# Side-chain replacements in a minibinder against potassium voltage-gated channel subfamily H member 3

A binder for this site has to cover nonpolar side chains on a β-sheet while accommodating the charged and polar groups around them. The site belongs to potassium voltage-gated channel subfamily H member 3 from Arachnida, and the sequence used may represent a single domain. All structures and binding effects described here are computed predictions, not measurements.

Target sequence: MDAAIFIRVVPRHDSNFVLGNAQVPHLYPIVYCSDGFCDLTGFPRAQIMQKGSACTFLYGPETKEEHKQEIERALEKKMEHKLEVLLYKKGATAPFWCLLDIVPIKNEKHENVLFLVSTKDITKSKTDEMEMDDDGEDNGS

Starting 88-residue minibinder: MSSSEEFRRALRELIEIFENGDSPEAFSKAEGKLRRILKSFEEGGSPRYYQRLLRHLLDAAQAFEEGDDPRVKREMLQILRVILEAFQ

This is the structural model for those sequences.
């Protein structure tokens, strides 16, 4: 196998996450933000680093209240949780579908020390899924 | 050694590699080490949240495939130190 003498090209950021300090209650302030997360959301790192792990700055008019409550509950109860939620990039008037994944990280004393909150834009997958339902002819086929 | 202790050791090893290198070869070495650590954790049945975090670290390292920007080294060290500090 060879290797080529090529540099491995990664066309896009595949790692879009923040780390939050799980031991500061309620806010769980973001202590690290990946470049991919900044690129995905369109927010500057300096603004993101002032926010909490729930990423409420990404909420907007079409973000369902039940999903906001799921996120809050997962952080409060220190539970791993994954959900598909409509969120908004900075300045956007239309939402995107985000696969949001909340993972508590624990130390040897079983204390939750960090939240790993990962994001993935799944709008294309959701759009393809909707078009597949309509694609043949009509849903009445 | 507990999975948490093994995880902290892995983070310290990665920090040392990044601190001692400022060339593309050093970043390639760090990426290779990170990949081997992740594989070892996956095969050893470590907690999934460590595997998930290590996967994110590997993906982030791969996004810096050219190691000629000094900010790349600083960024990787920052994230590793933030994580390690949380595990005091």
């Amino acid at each position: 196998m060879d290797a080529a003498i090529f540099i491995r090209v990664v066309p896009r950021h595949d790692s879009n996450f923040v780390l939050g300090n799980a031991q500061v209650p309620h806010l769980y302030p973001i202590v690290y933000c990946s470049d991919g997360f900044c690129d995905l959301t369109g927010f500057p790192r300096a603004q993101i680093m002032q926010k909490g792990s729930a990423c409420t700055f990404l909420y907007g008019p079409e973000t369902k209240e039940e999903h906001k409550q799921e996120i809050e509950r997962a952080l409060e109860k220190k539970m791993e949780h994954k959900l598909e939620v409509l969120l908004y990039k900075k300045g956007a008037t239309a939402p995107f579908w985000c696969l949001l994944d909340i993972v508590p990280i624990k130390n040897e004393k079983h204390e939750n020390v960090l939240f790993l909150v990962s994001t993935k834009d799944i709008t294309k997958s959701k759009t393809d899924e909707m078009e597949m339902d309509d694609d043949g002819e009509d849903n009445g086929s | 050694m507990s999975s948490s202790e093994e995880f902290r050791r892995a983070l310290r090893e990665l920090i040392e590699i990044f601190e001692n290198g400022d060339s593309p070869e050093a970043f390639s070495k760090a990426e290779g080490k990170l990949r081997r650590i992740l594989k070892s954790f996956e095969e050893g049945g470590s907690p999934r949240y460590y595997q998930r975090l290590l996967r994110h670290l590997l993906d982030a390292a791969q996004a810096f495939e050219e190691g000629d920007d000094p900010r790349v080294k600083r960024e990787m060290l920052q994230i590793l130190r933030v994580i390690l500090e949380a595990f005091q």

In the starting model, binder helices 3 and 4 lie against the sheet, and helix 1 reaches the target's loop residue Glu108. Each design is made from the running best and compared with it.

## Ala86 to Asn

Against the target, Ala86 to Asn makes for a much worse predicted binder. Ala86, in binder helix 4, rests against target Val113 and Leu114, whereas the Asn variant cannot be placed reliably. A larger, polar amide probably fits poorly against these hydrocarbon side chains.

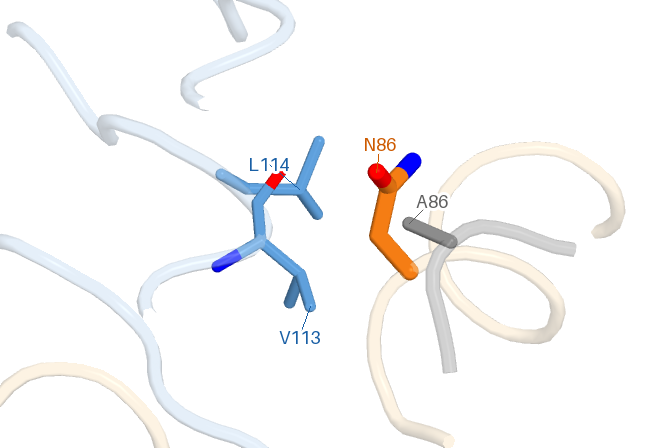
Ala86 to Asn, laid onto the earlier pose near target Val113 and Leu114, with the old side chain gray, the new one orange and target residues blue. Each close-up shows one of several predicted models, with close polar atoms joined by dashes; a bond that most other predictions lack is treated as absent in the text.

## Phe87 to Ala

For Phe87 to Ala, predicted binding moves sharply downward. The ring, also in helix 4, lies across target Ile105, Lys106, Asn107 and Val113. With Ala, no dependable binding arrangement emerges, suggesting that a methyl group leaves too much of this surface uncovered.

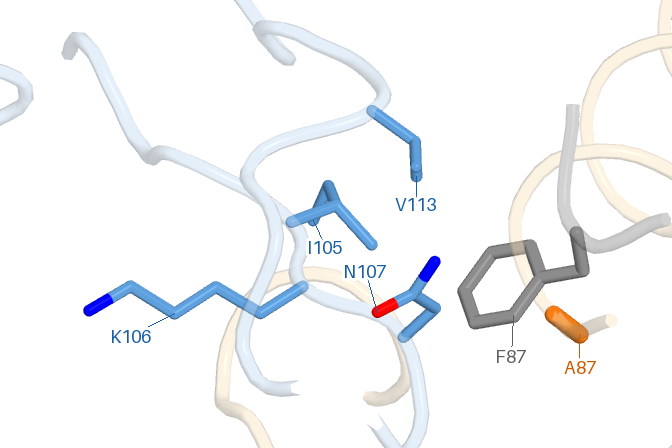
Phe87 to Ala, laid onto the earlier pose near target Ile105, Lys106, Asn107 and Val113.

## Phe87 to Leu

With Phe87 to Leu, predicted affinity is improved. Leu retains only the contact with target Asn107. Elsewhere, binder Ser4 and His56 lose hydrogen bonds to target Glu108 and Ser15, respectively, and binder Ile83 leaves target Leu114. These losses do not explain the gain, although Leu may supply enough nonpolar bulk in a more easily accommodated shape. This design becomes the running best.

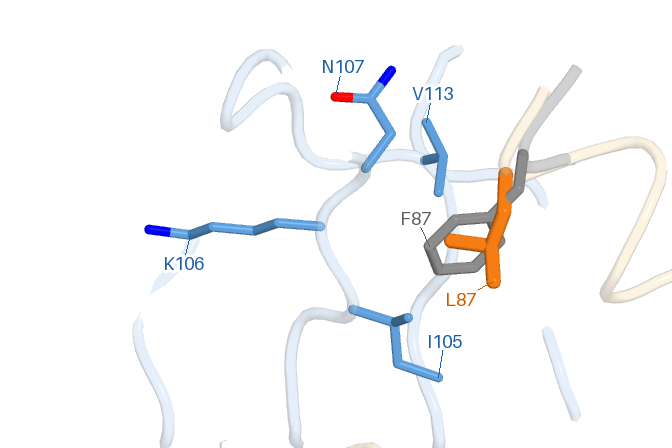
Phe87 to Leu beside target Ile105, Lys106, Asn107 and Val113.

## Arg8 to Asn, Tyr49 to Trp, His56 to Glu and Leu87 to Ala

When Arg8 to Asn, Tyr49 to Trp, His56 to Glu and Leu87 to Ala are combined, modelled binding worsens greatly. Beforehand, Arg8 in helix 1 forms a salt bridge with target Glu108. In helix 3, Tyr49 covers target Ile105 and Lys106, and His56 meets target Phe17 and Leu116, while Leu87 contacts target Asn107. The variant's position on the target is uncertain. Ala87 was already unfavorable alone, and a carboxylate beside Phe17 could be costly, but the effects cannot be separated.

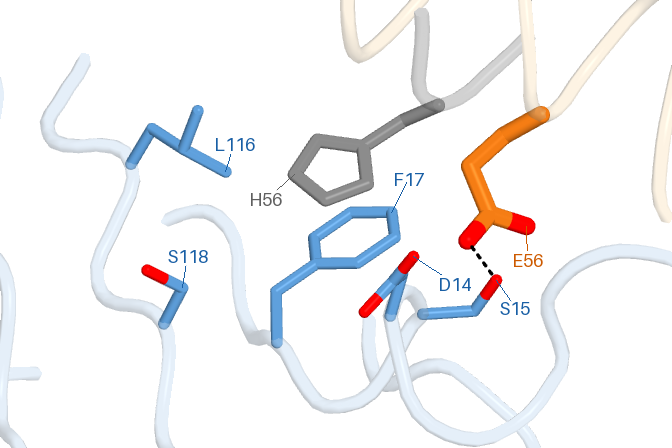
His56 to Glu near target Asp14, Ser15, Phe17, Leu116 and Ser118.

## Ala63 to Trp

Ala63 to Trp gives essentially no change in predicted binding. Ala63, in helix 3, has no persistent partner, whereas the indole reaches target Arg12 and His13. Contact with these polar residues at the margin apparently adds little, and Ala stays.

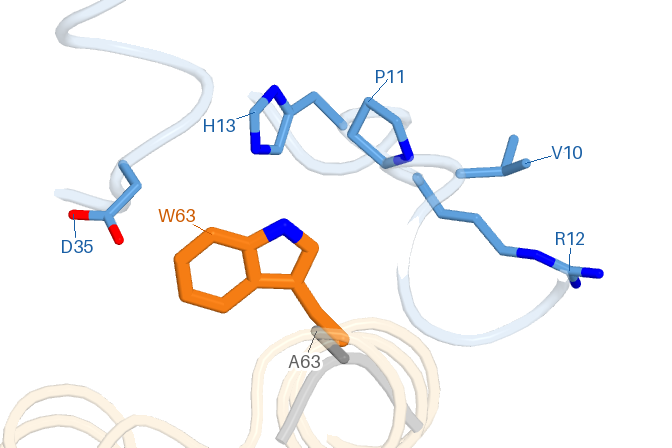
Ala63 to Trp near target Val10, Pro11, Arg12, His13 and Asp35.

## Arg8 to Asn

Predicted binding by the Arg8 to Asn variant trails that of the running best. The short, neutral amide loses the salt bridge to target Glu108 and finds no lasting substitute. Although binder Glu75 gains contact with target Asp35, the result suggests that the ion pair is useful.

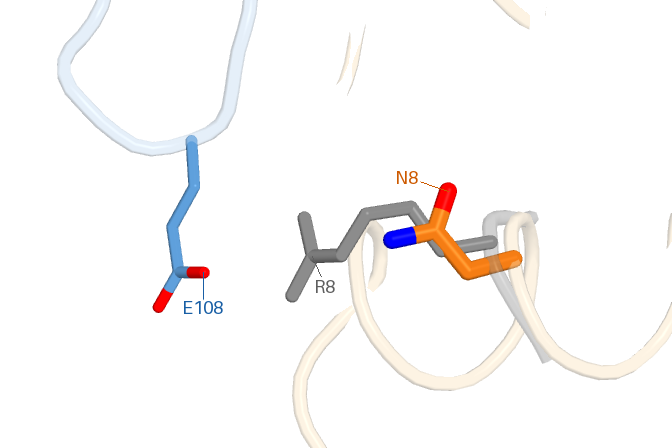
Arg8 to Asn near target Glu108.

## Tyr49 to Trp, Asp59 to Ile, Gln78 to Val and Ile79 to Glu

Together, Tyr49 to Trp, Asp59 to Ile, Gln78 to Val and Ile79 to Glu make for a far worse binder in the prediction. The binder shifts, though Trp49 keeps target Ile105 and Lys106. Position 59 in helix 3 loses its glancing contact with target Pro11 and Ser15, and position 78 in helix 4 has no consistent partner before or after. Ile79 covers target Phe17, Leu19 and Tyr32, but Glu retains only Tyr32. Charge on this nonpolar patch is a plausible cause, although it is not tested alone.

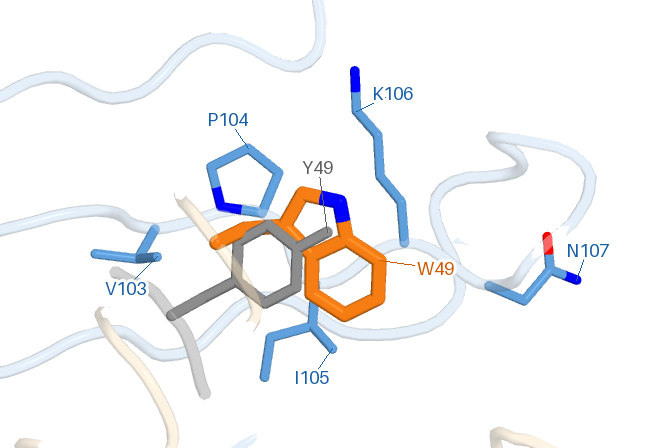
Tyr49 to Trp beside target Val103, Pro104, Ile105, Lys106 and Asn107.

## Ser4 to Lys

For Ser4 to Lys, the computed direction of binding is steeply downward. Ser4, in helix 1, sits against target Glu108, while Lys makes no sustained contact despite its complementary charge. The contacts hardly account for so large an effect, though the position may favor a small residue.

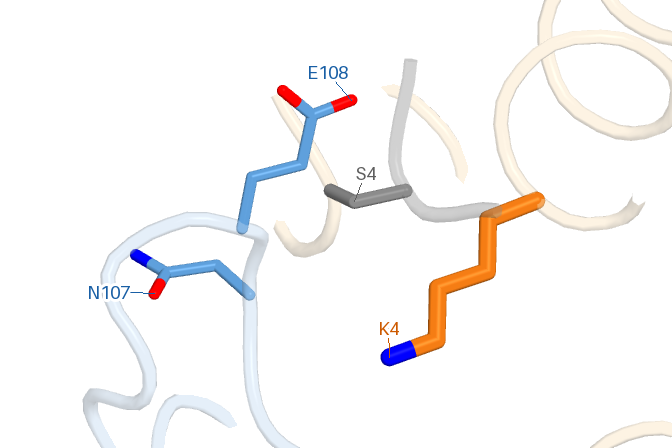
Ser4 to Lys near target Asn107 and Glu108.

## Glu75 to Gln

With Glu75 to Gln, expected affinity is improved. Glu75, in helix 4, places its negative charge near target Asp35. The similarly sized, neutral Gln instead forms a hydrogen bond with that carboxylate. Relief of repulsion is a likely explanation, and Gln75 joins Leu87 in the running best.

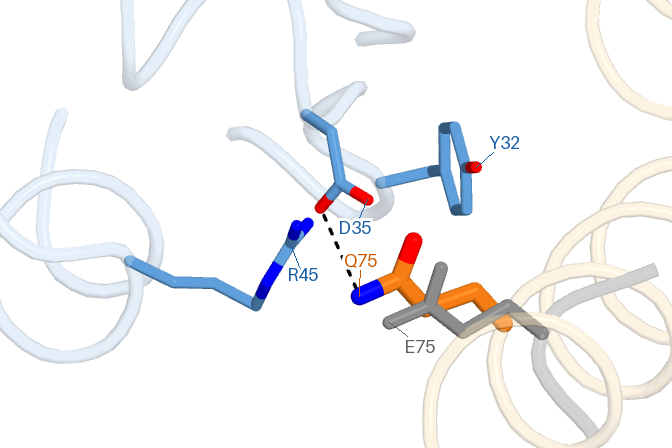
Glu75 to Gln beside target Tyr32, Asp35 and Arg45.

## Ala86 to Asp

When Ala86 to Asp is introduced, predicted binding worsens severely. The fit of Ala against target Val113 and Leu114 gives way to a complex with no reliable geometry. As with Asn, added bulk and polarity seem unsuitable, and burying a charge would add to the cost of shedding water.

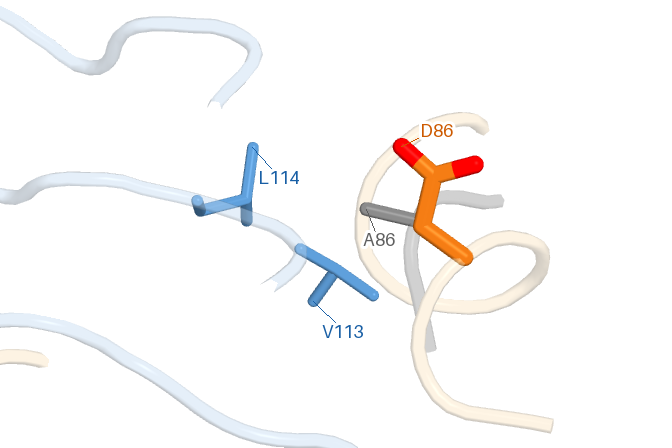
Ala86 to Asp near target Val113 and Leu114.

## Arg8 to Lys, Tyr49 to Ser, Asp59 to Ser and Val82 to Ser

Arg8 to Lys, Tyr49 to Ser, Asp59 to Ser and Val82 to Ser jointly give a worse predicted binder. Lys8 only grazes target Glu108, losing the salt bridge. Ser49 skims target Val103, Pro104 and Ile105 where Tyr covered Ile105 and Lys106, and position 59 remains marginal near target Ser15. In helix 4, Ser82 loses the contact of Val with target Val31. Binder Tyr50 gains target Ile105, but binder Gln78 leaves target Tyr32. The decline may reflect several accumulated losses.

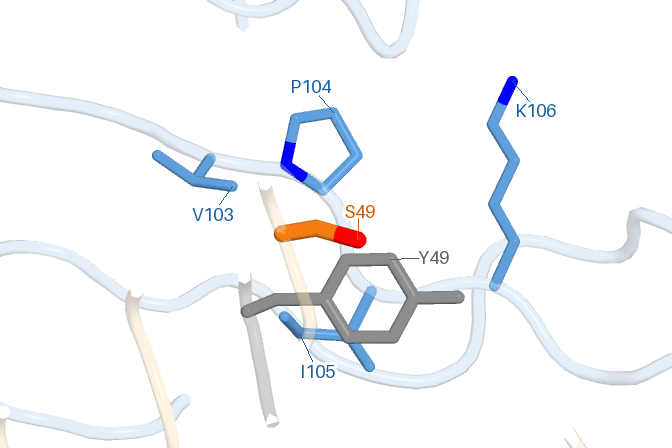
Tyr49 to Ser near target Val103, Pro104, Ile105 and Lys106.

## Leu53 to Met

Modelled binding by the Leu53 to Met variant falls far behind that of the running best. Leu53, in helix 3, contacts target Ile105, and Met adds target Leu19 and Leu116. The wider contact does not explain the loss. Possibly the compact, branched Leu fits better than a longer, flexible thioether.

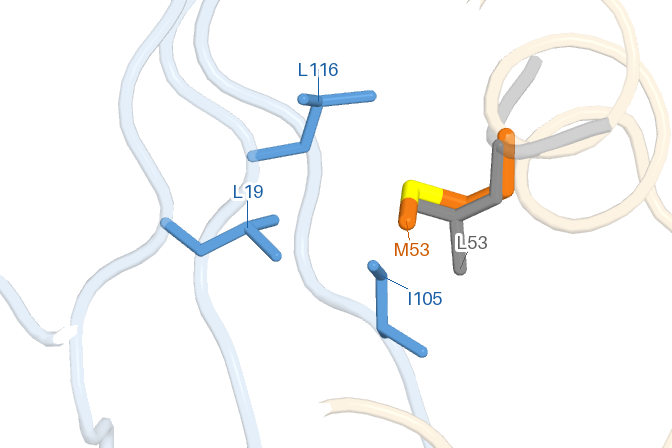
Leu53 to Met beside target Leu19, Ile105 and Leu116.

## Ser4 to Ala, Arg52 to Lys, Ala63 to Thr and Ile79 to Leu

Against the target, Ser4 to Ala, Arg52 to Lys, Ala63 to Thr and Ile79 to Leu make for a better predicted binder. Ala4 stays against target Glu108. Lys52, in helix 3, preserves the salt bridges to target Glu80 and Asp101 and the contact with Val103, without the proximity of Arg to the like-charged target Lys82. Thr63 loses a contact that Ala makes with target Arg12 in the current model. Leu79 keeps target Phe17 and Tyr32 but not Leu19, and binder Tyr50 gains target Ile105. Reduced repulsion may help, but no replacement can be credited individually. All four are carried forward.

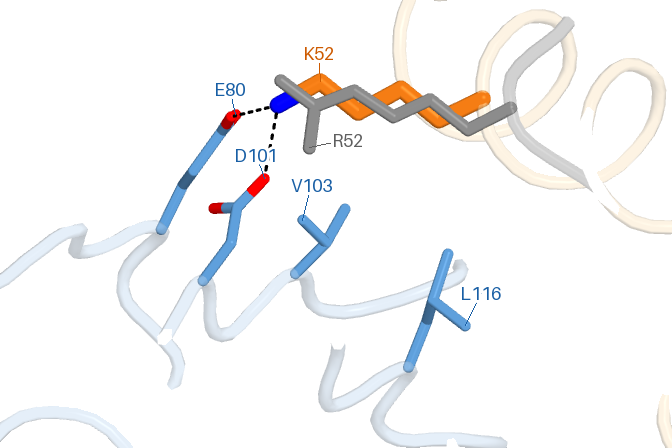
Arg52 to Lys beside target Glu80, Asp101, Val103 and Leu116.

## Gln75 to Ile

For Gln75 to Ile, predicted binding moves neither clearly up nor down. In the running best, Gln75 now hydrogen-bonds to target Arg45, whereas Ile only brushes target Tyr32 and Asp35. This suggests that avoiding negative charge here matters more than a particular hydrogen bond. Gln is retained.

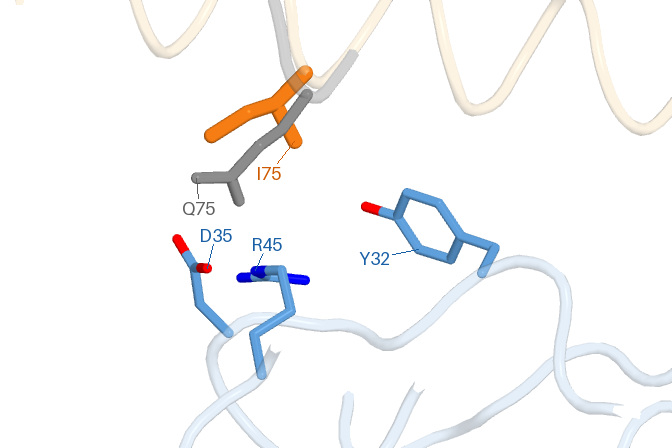
Gln75 to Ile near target Tyr32, Asp35 and Arg45.

## Tyr49 to Asn, Arg55 to Gln, Gln62 to Asn and Leu79 to Tyr

With Tyr49 to Asn, Arg55 to Gln, Gln62 to Asn and Leu79 to Tyr, predicted affinity is heavily compromised. Asn49 keeps target Ile105 and hydrogen-bonds to the backbone of Pro104, but loses Lys106. Positions 55 and 62, in helix 3, lack regular target contacts before and after. Tyr79 adds target Leu19 to Phe17 and Tyr32. Losing the ring at 49 or placing a hydroxyl in the nonpolar patch could each contribute.

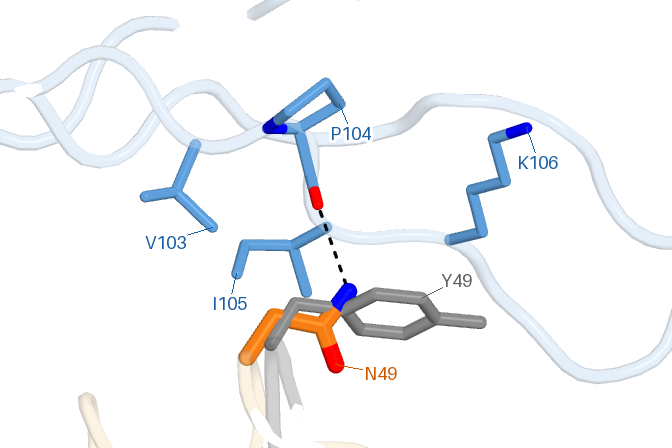
Tyr49 to Asn near target Val103, Pro104, Ile105 and Lys106.

## Leu79 to Phe

When Leu79 to Phe is made alone, computed binding holds roughly steady. Phe keeps target Phe17 and Tyr32 and adds Leu19, while binder Asp59 gains target His13. However, binder Ile83 loses target Leu19, and binder His56 loses its hydrogen bond to target Ser118. The gains and losses may cancel, and Leu remains.

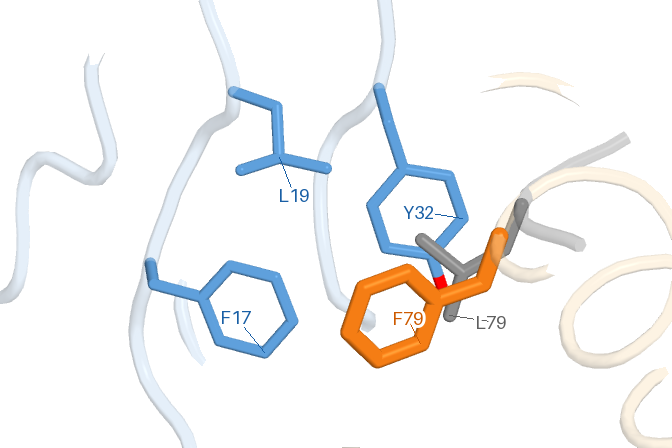
Leu79 to Phe beside target Phe17, Leu19 and Tyr32.

## Ser2 to Gln, Arg8 to Tyr, Tyr50 to Gln and Ala86 to Val

Ser2 to Gln, Arg8 to Tyr, Tyr50 to Gln and Ala86 to Val give a much worse binder by prediction. Position 2, in the N-terminal loop, loses a faint contact with target Glu108, and Tyr8 touches that residue without a salt bridge. In helix 3, Gln50 gives up the contact of Tyr with target Ile105 and its hydrogen bond to the Lys106 backbone. Val86 still meets target Val113 and Leu114. Binder Ala4, Leu53 and Ile83 lose target Glu108, Ile105 and Leu19, respectively, suggesting a general loosening that cannot be assigned to one replacement.

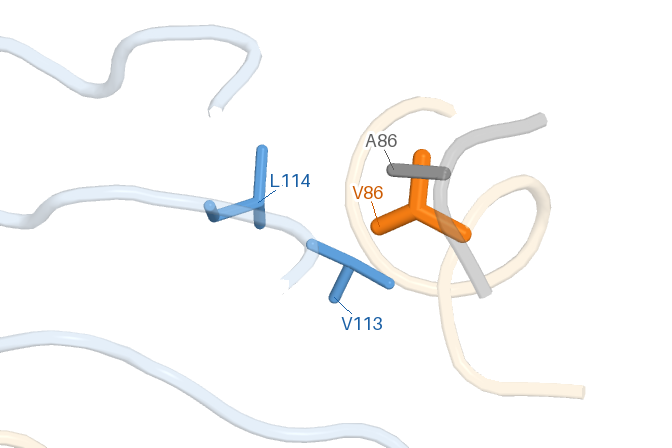
Ala86 to Val beside target Val113 and Leu114.

## Final design and site preferences

The best design overall carries Ser4 to Ala, Arg52 to Lys, Ala63 to Thr, Glu75 to Gln, Ile79 to Leu and Phe87 to Leu. Its predicted binding is far better than that of the starting design, and its interface is modelled with confidence.

Final sequence: MSSAEEFRRALRELIEIFENGDSPEAFSKAEGKLRRILKSFEEGGSPRYYQKLLRHLLDAAQTFEEGDDPRVKRQMLQLLRVILEALQ

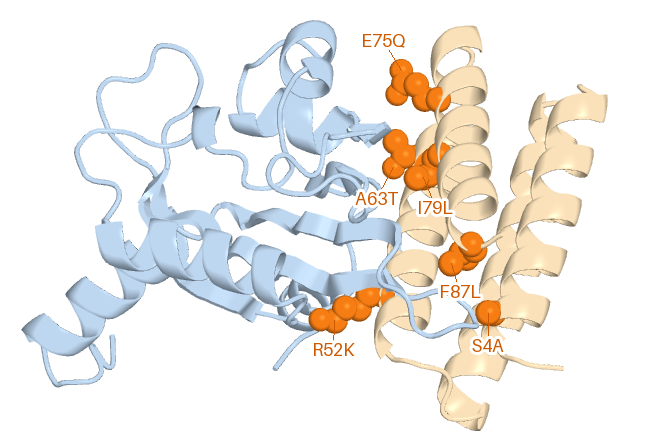
The final complex, with the target pale blue, the binder pale orange and side chains that differ from the start as orange spheres.

The predictions favor closely fitted nonpolar residues over the sheet: binder Leu53 against target Ile105 and Leu116, Leu or Phe at 79 against target Phe17 and Tyr32, and small Ala86 against target Val113 and Leu114. At binder position 87, Leu is preferred to Phe, and both to Ala. Binder Tyr49, Tyr50, His56, Val82 and Ile83 complete this surface, although none is tested alone.

Around it, the models favor binder Arg8 for target Glu108, a cation at 52 for target Glu80 and Asp101, a small residue at 4, and a neutral one at 75 near target Asp35. They argue against Asn or Asp at 86, Met at 53, Lys at 4 and, less certainly, polar groups at 79. Additional contact alone, as with Trp63, brings no predicted benefit.